# An antibody against a Rhizobiaceae DUF768 protein

The binder covers a largely helical surface of a DUF768 domain-containing protein from Rhizobiaceae, where hydrophobic side chains mingle with charged ones. Nothing here is measured in the laboratory: every structure and binding effect is a computational prediction.

Target sequence: MAKTDWPKEPLTSETMKMLDRILREWCAEQDCEPSSEAAIVQAKALIDWFEFGVRDEAELARLLRDELTTKQS

Starting antibody Fv: VH: EVQLQQSGPELVKPGASVKMSCKASGYTFTDHDMHWVKQKPGQGLEWIGYIDPEDGKTKYNEKFKGKATLTSDKSSSTAYMELSSLASEDSAVYYCAREEYLFGRFYWGQGTLVTVSA VL: NIMMTQSPSSLAVSAGEKVTMSCKSSQSLLSDGSNINLLAWYQQKPGQSPKLLIYWASYRASGVPDRFTGSGSGTDFTLTISSVQAEDLAVYYCHQQYEGTTFGGGTKLEIK

Predicted starting complex, target first:
Amino acid sequence: MAKTDWPKEPLTSETMKMLDRILREWCAEQDCEPSSEAAIVQAKALIDWFEFGVRDEAELARLLRDELTTKQS
Amino acid sequence: EVQLQQSGPELVKPGASVKMSCKASGYTFTDHDMHWVKQKPGQGLEWIGYIDPEDGKTKYNEKFKGKATLTSDKSSSTAYMELSSLASEDSAVYYCAREEYLFGRFYWGQGTLVTVSA
Amino acid sequence: NIMMTQSPSSLAVSAGEKVTMSCKSSQSLLSDGSNINLLAWYQQKPGQSPKLLIYWASYRASGVPDRFTGSGSGTDFTLTISSVQAEDLAVYYCHQQYEGTTFGGGTKLEIK
């Protein structure tokens, strides 16, 4: 059954640091604030991809910069 | 590990000023805004303002304009808050808190107790 | 200028009891683009600084016991503790960052 895949565990402190770093760098490139709508949409996308199984920092960062992927999700 | 070490308690007279510090470690100091929050004994949390340590830009809660002044020193990874013209209503614990980009989450210092006593 | 109102201001319960507390905002905290509510819950134990319990209204932070549950959307939010323990003695604050930053007035939980 899907017991181990459901429900998801809370993000670890180290995972939160990694995702925070990715989002910070993206926000710097976009010249946007963390509280902006764009940043919140990207934060949600990061969490969703991580929970879906994407664990690599470089791949998460790349996915965040693919606007077609972000818009379709 | 992220740590925010605040300066020790202050006992001051009405009308004086006090400057407290918040030394950051475990992360790149200039990457995150530093917020300051007031908590009077037995009362809630009240946001004072923030400073961006990268460029020194600040934003204040209107209530604290003229009362609080936020500064930082990149070389020592330390944020400062100065409170002026102290009165009894300024007696409180003052926290520094680092804002994370993810969720706008605060990571808090241990607080600095300021007591204004005649 | 989002106002946050918490209720009750205090309550006392016996260990093992269920506790529910409310947080209401003067405007919606729902981010339309992500369908995320920008509301967090913090726990402040006596003599300590606040600790994050819940973010985005319902997501539990790392290390937070699963007896803590956040719920609600828009302007009405709830923190529930399913079986209160002695170490849960604290003041609980809601916190919004939809526009600016505002804390609720807090709910003090005492254990009989």

Numbering runs sequentially along each chain, without an antibody numbering scheme. The heavy chain, mainly through CDR-H3, covers target M16 to C27 and reaches the loop residue P34. Light-chain CDR-L1 and CDR-L2 lie along target E37 to I47. Each mutant is made from, and compared with, the best design so far, called the baseline.

## CDR-L1, CDR-L3 and the tip of CDR-H3

Light-chain S34 rests against target I40 and V41. How does S to G at position 34 alter recognition of the target? Predicted recognition worsens, and no reliable binding pose emerges. Glycine removes the side chain and may leave the loop too flexible.

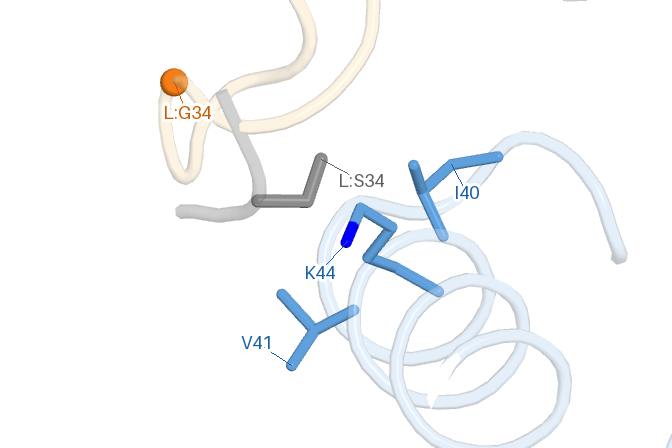
Light-chain S to G at position 34, overlaid on the baseline pose near I40, V41 and K44, with the old side chain gray, the new one orange and target residues blue. Only one of the repeated predictions is pictured each time, with dashes for its possible hydrogen bonds; the discussion ignores those that don't recur across predictions.

Light-chain Y98 only grazes target S35. Does Y to R at position 98 give better affinity than the baseline has? Yes, predicted affinity is better, and this mutant becomes the baseline. The arginine makes just slight contact with target E37, but their opposite charges plausibly help.

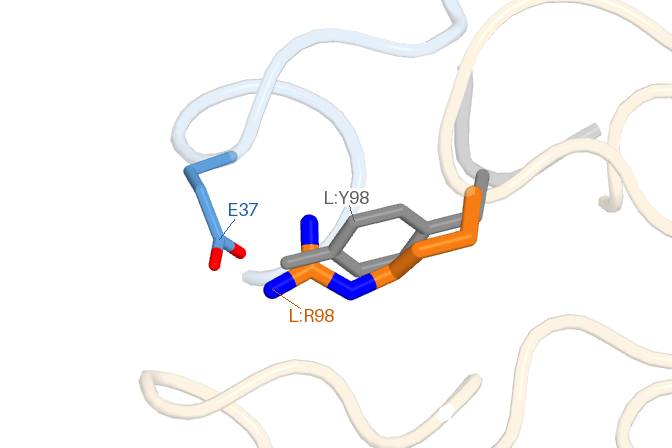
Light-chain Y to R at position 98, with target E37.

Heavy-chain Y101 lies against target L23, R24, C27 and P34, and its backbone hydrogen-bonds to D20. If we introduce Y to M at position 101, should we expect improvement? No, expect a decline. The hydrogen bond survives but the C27 contact goes, suggesting that a slender chain covers this patch less well than a ring.

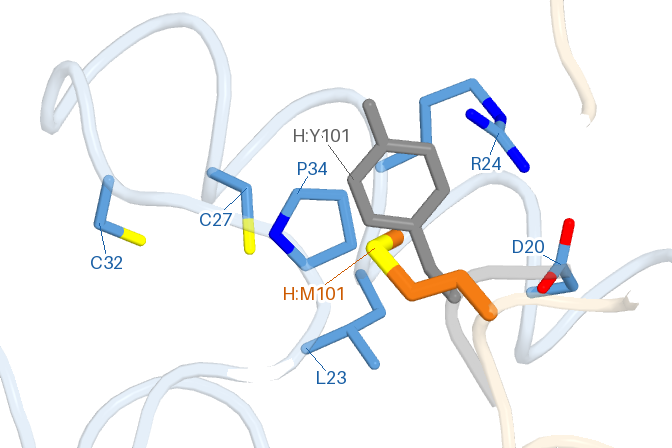
Heavy-chain Y to M at position 101, among target D20, L23, R24, C27 and P34.

Light-chain S31 hydrogen-bonds to target E37 and touches I40. True or false: S to I at position 31 would boost affinity? False; predicted affinity goes down, and the pose is uncertain. Isoleucine has no hydroxyl to offer E37, a likely cause.

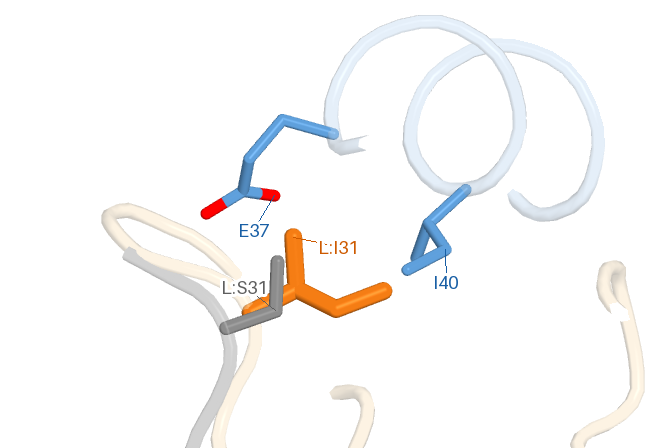
Light-chain S to I at position 31, overlaid on the baseline pose near target E37 and I40.

## CDR-L2 and the heavy-chain loops

Light-chain Y59 brushes target K44. How does Y to W at position 59 change recognition? Predicted recognition is essentially unchanged, so the baseline keeps tyrosine. The larger ring reaches target I47 and E51, and heavy-chain L102 also meets I47, yet these added contacts bring no clear gain.

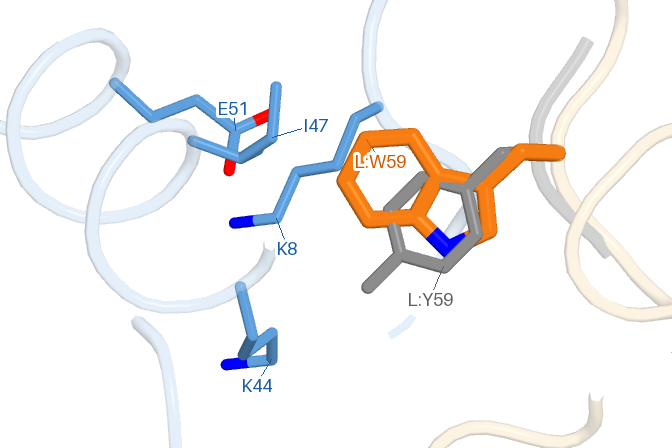
Light-chain Y to W at position 59, with target K8, K44, I47 and E51.

Heavy-chain D31 leans on target R24 and forms a salt bridge with it. Does D to Y at position 31 improve on the baseline's affinity? No, predicted affinity is about equal, and the edit is not kept. Tyrosine still lies against R24, while heavy-chain L102 picks up target L23. Either the salt bridge contributes little or the packing offsets its loss.

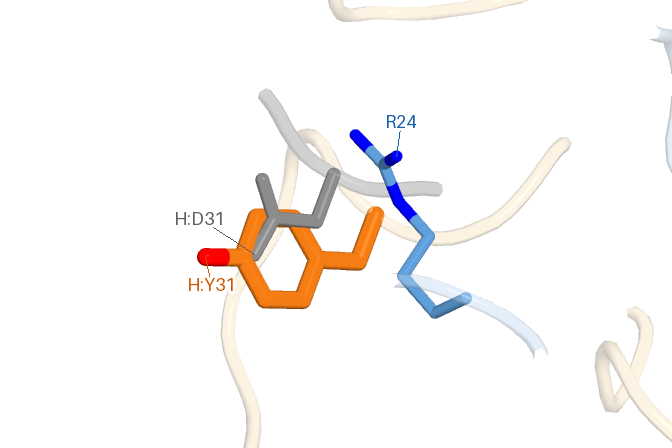
Heavy-chain D to Y at position 31, beside target R24.

Heavy-chain Y101 spans the patch from target L23 to P34, and light-chain S34 touches I40 and V41. Should we expect improvement from heavy-chain Y to H at position 101 with light-chain S to D at position 34? No, expect a steep decline, with no dependable pose. Histidine offers a smaller, more polar ring, and aspartate puts charge beside hydrophobic residues; either could be responsible.

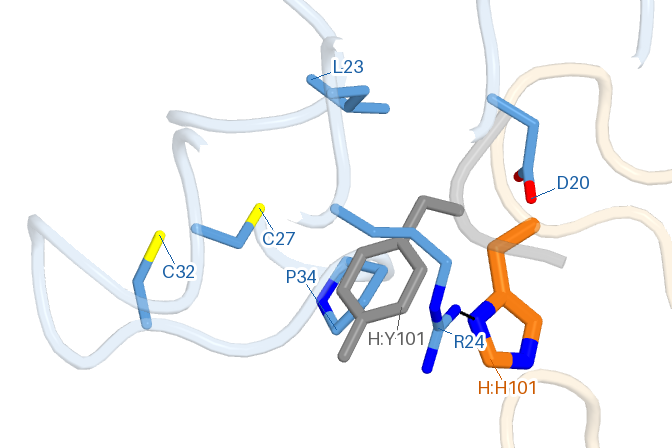
Heavy-chain Y to H at position 101, with target D20, L23, R24, C27 and P34.

Light-chain W56 covers target A43, K44 and I47. True or false: W to F at position 56 would raise affinity? False; computed affinity falls. Phenylalanine retains only I47, so the broader indole seems necessary to span this stretch of helix. In the heavy chain, L102 takes over target L23 from Y101, and F103 gains target L11.

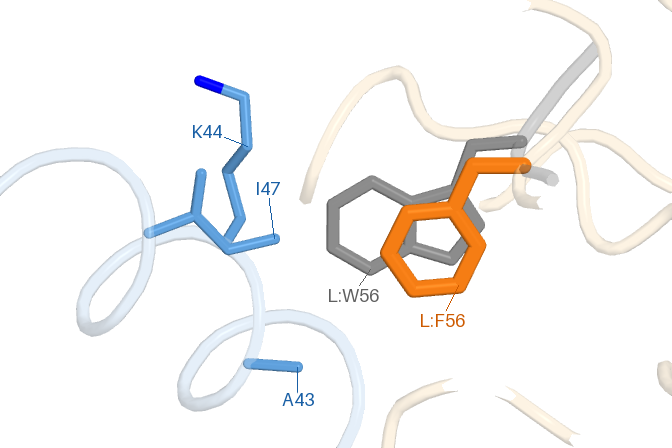
Light-chain W to F at position 56, against target A43, K44 and I47.

Heavy-chain Y101 sits against target R24 and its neighbours, while heavy-chain R105 touches M16. How do Y to R at position 101 and R to S at position 105 affect recognition? Predicted recognition worsens sharply, and the binder has no trustworthy placement. The new arginine may repel R24 and serine may fall short of M16, but the effects cannot be separated.

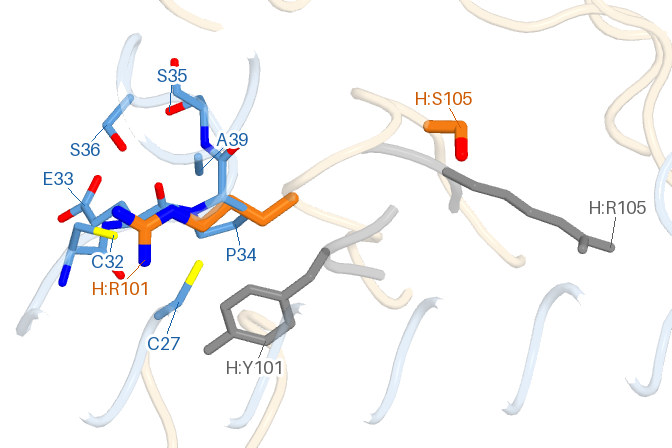
Heavy-chain Y to R at position 101 and R to S at position 105, overlaid on the baseline pose near target C27, E33, P34 and S35.

Heavy-chain F103 contacts target M16 and I47, and light-chain Y59 skims K44. Does heavy-chain F to I at position 103, with light-chain Y to W at position 59, give better affinity? Yes, modelled affinity is better, and both edits enter the baseline. I103 keeps M16 but leaves I47, W59 meets I47 and E51, and light-chain Y55 gains M16. Since W59 alone makes little difference, the isoleucine seems to matter, either by itself or by letting the tryptophan take over I47.

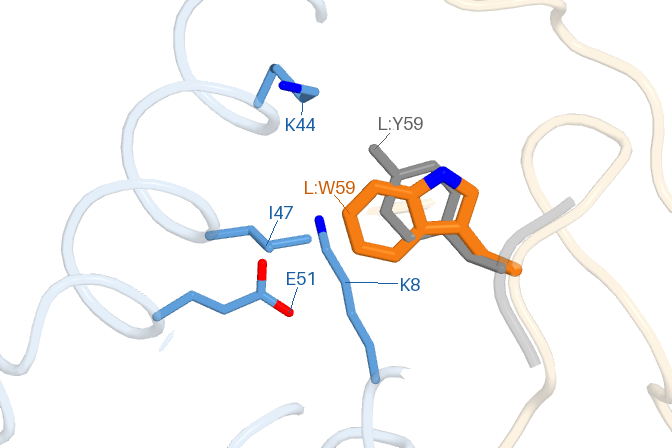
Light-chain Y to W at position 59, with target K8, K44, I47 and E51.

## Around target R24 and E37

In this baseline, light-chain R98 forms a salt bridge with target E37, as heavy-chain D31 does with R24. Should heavy-chain D to S at position 31 with light-chain R to K at position 98 improve the binder? No, expect a decline.

Both bridges vanish: S31 still touches R24, but K98 has no lasting target contact. Light-chain Y55 and S62 lose target M16 and T12, despite new hydrogen bonds from heavy-chain H32 to D20 and the light-chain D32 backbone to E37. Tyrosine's tolerance at heavy-chain position 31 casts suspicion on the lysine, though neither edit is tested alone.

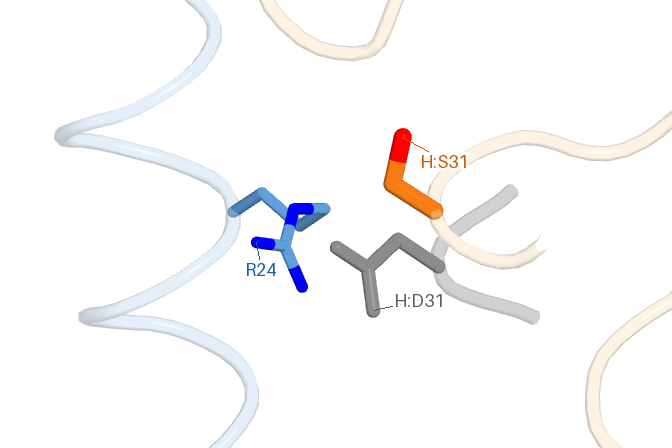
Heavy-chain D to S at position 31, beside target R24.

Heavy-chain Y101 still contacts target D20, L23, R24, C27 and P34. True or false: Y to W at position 101 would strengthen binding? True, predicted affinity goes up, and the baseline adopts tryptophan. It preserves those contacts and adds E33; elsewhere, light-chain S31 gains target I40 and light-chain S62 loses T12. A broad aromatic face appears to suit this patch, consistent with the declines in mutants carrying methionine, histidine or arginine.

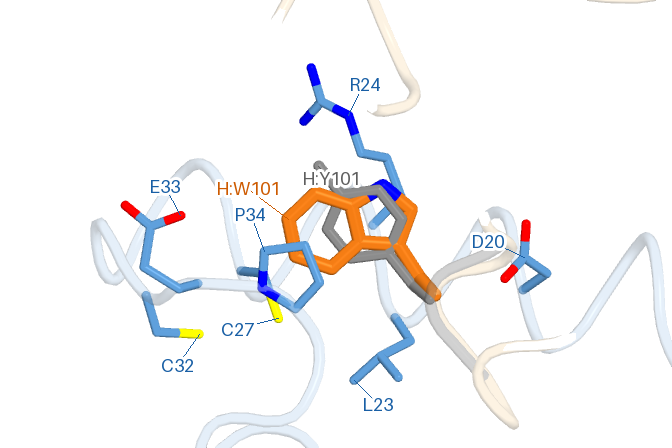
Heavy-chain Y to W at position 101, among target D20, L23, R24, C27, E33 and P34.

Light-chain L38 touches target I40, whereas light-chain E99 has no persistent target contact. How do L to S at position 38 and E to G at position 99 alter recognition? Predicted recognition improves, and both are carried forward. S38 now just grazes I40, and G99 stays clear of the target. In the light chain, S34 gains target K44 and W59 gains K8, while S31 loses I40. Smaller residues may let the loops settle, or removing a negative charge may help; neither edit can claim the credit.

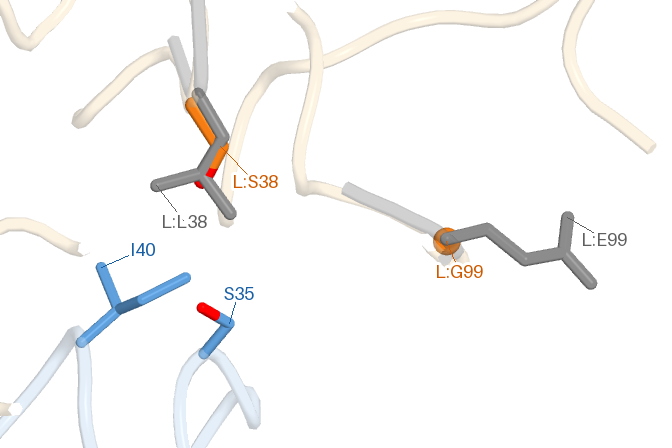
Light-chain L to S at position 38 and E to G at position 99, with target S35 and I40.

Light-chain S31 retains its hydrogen bond to target E37. Does S to L at position 31 give better affinity than the baseline has? No, predicted affinity is far poorer, and the pose cannot be established with confidence. Like isoleucine, leucine probably puts hydrophobic bulk where E37 needs a polar partner.

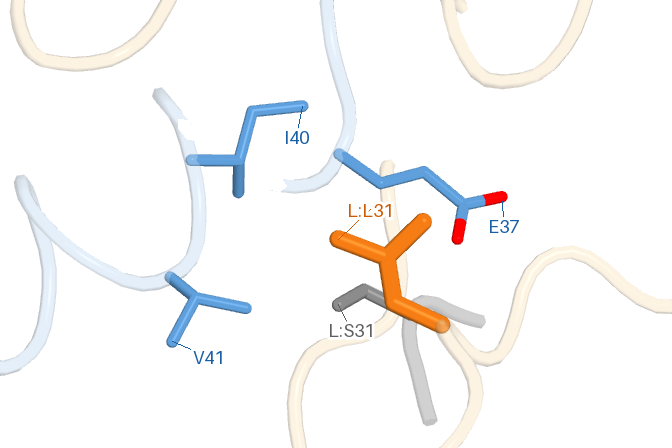
Light-chain S to L at position 31, with target E37, I40 and V41.

## The target's N-terminal loop and helical face

Light-chain Y55, a framework residue, rests on target M16, and light-chain R60 lightly touches K8 and P10. With Y to R at position 55 and R to Y at position 60, should we expect improvement? No, expect a large decline. Neither replacement holds a target contact, and light-chain W59 loses K8. Uncovering hydrophobic M16 is a plausible cost, although the pairing leaves the cause open.

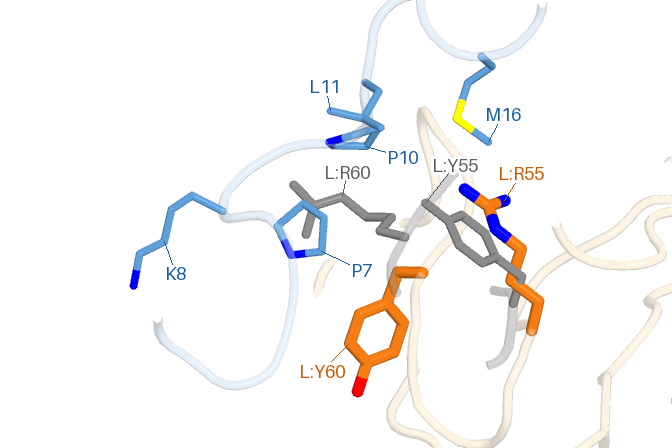
Light-chain Y to R at position 55 and R to Y at position 60, near target K8, P10, L11 and M16.

Heavy-chain R98 makes no sustained contact with the target. True or false: R to Y at position 98 would boost affinity? False; predicted affinity drops. Tyrosine makes no such contact either, so the contacts leave this unexplained. The arginine may support the shape of CDR-H3.

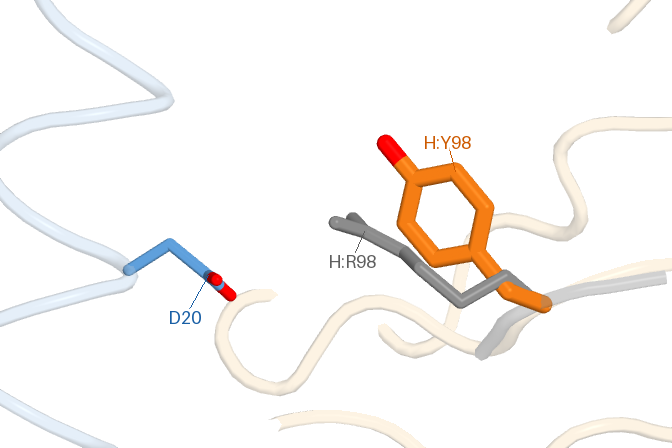
Heavy-chain R to Y at position 98, with target D20.

Light-chain S34 now nestles against target I40, V41 and K44. How does S to F at position 34 change recognition? Predicted recognition becomes much worse. Phenylalanine touches V41 and K44 but loses I40, and the binder shifts, breaking the light-chain S31 bond to E37 and the W59 contact with K8. Taken with the glycine and aspartate mutants, this suggests a site suited to a small, neutral side chain.

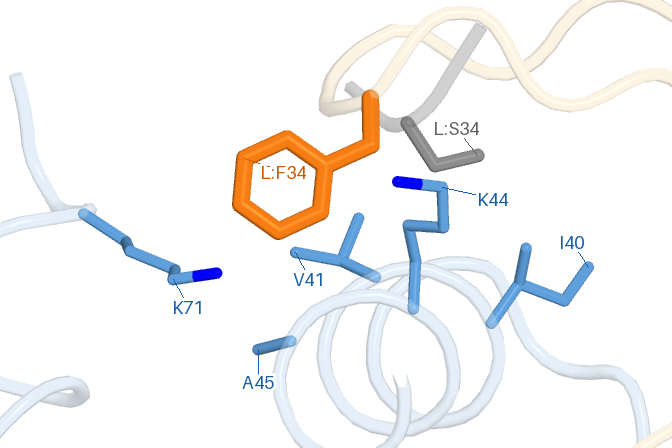
Light-chain S to F at position 34, with target I40, V41 and K44.

Light-chain R60 skirts target K8 and P10. Does R to K at position 60 improve affinity over the baseline? No, predicted affinity is about equal, so arginine stays. Lysine keeps the charge and a faint contact with P10, probably changing little at this edge of the interface.

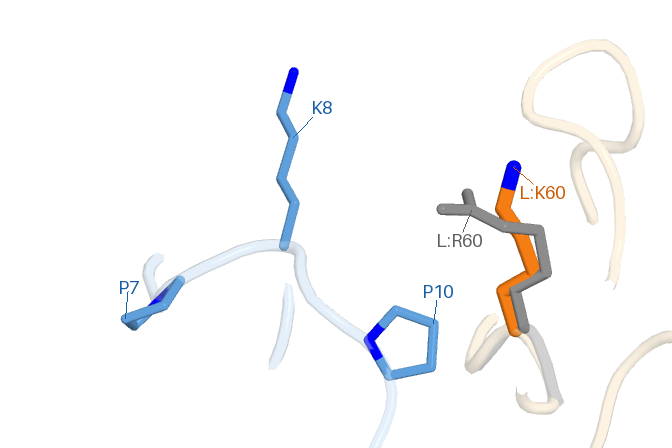
Light-chain R to K at position 60, near target P7, K8 and P10.

## The whole interface

The best design carries heavy-chain Y to W at position 101 and F to I at position 103, plus light-chain L to S at position 38, Y to W at position 59, Y to R at position 98 and E to G at position 99. It is predicted to bind far better than the starting antibody, with a confidently modelled interface.

Final sequence: VH: EVQLQQSGPELVKPGASVKMSCKASGYTFTDHDMHWVKQKPGQGLEWIGYIDPEDGKTKYNEKFKGKATLTSDKSSSTAYMELSSLASEDSAVYYCAREEWLIGRFYWGQGTLVTVSA VL: NIMMTQSPSSLAVSAGEKVTMSCKSSQSLLSDGSNINSLAWYQQKPGQSPKLLIYWASWRASGVPDRFTGSGSGTDFTLTISSVQAEDLAVYYCHQQRGGTTFGGGTKLEIK

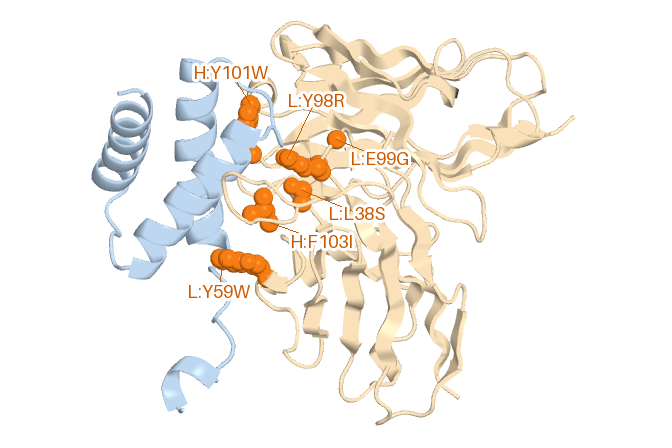
The final complex, with the target pale blue, the binder pale orange and side chains that differ from the start as orange spheres.

On the heavy chain, the predictions favor a broad aromatic at position 101, covering target R24, C27, E33 and P34. Beside it, L102 lies between the target's helices, both residues hydrogen-bond to D20 through their backbones, and I103 joins light-chain Y55 on M16.

On the light chain, they favor tryptophan at position 56 across target A43, K44 and I47, with W59 alongside in combination with heavy-chain I103. Target E37 is best served by serine's hydroxyl at position 31 and arginine at position 98. Position 34 suits a small serine against I40, V41 and K44, and small residues at positions 38 and 99 are favored as a pair.

Heavy-chain position 31 tolerates tyrosine, and light-chain position 60 tolerates lysine. The predictions argue against hydrophobic bulk at light-chain position 31, glycine or a large ring at light-chain position 34, and shrinking the aromatics at heavy-chain position 101 or light-chain position 56. They also favor keeping heavy-chain R98, even without a steady contact with the target.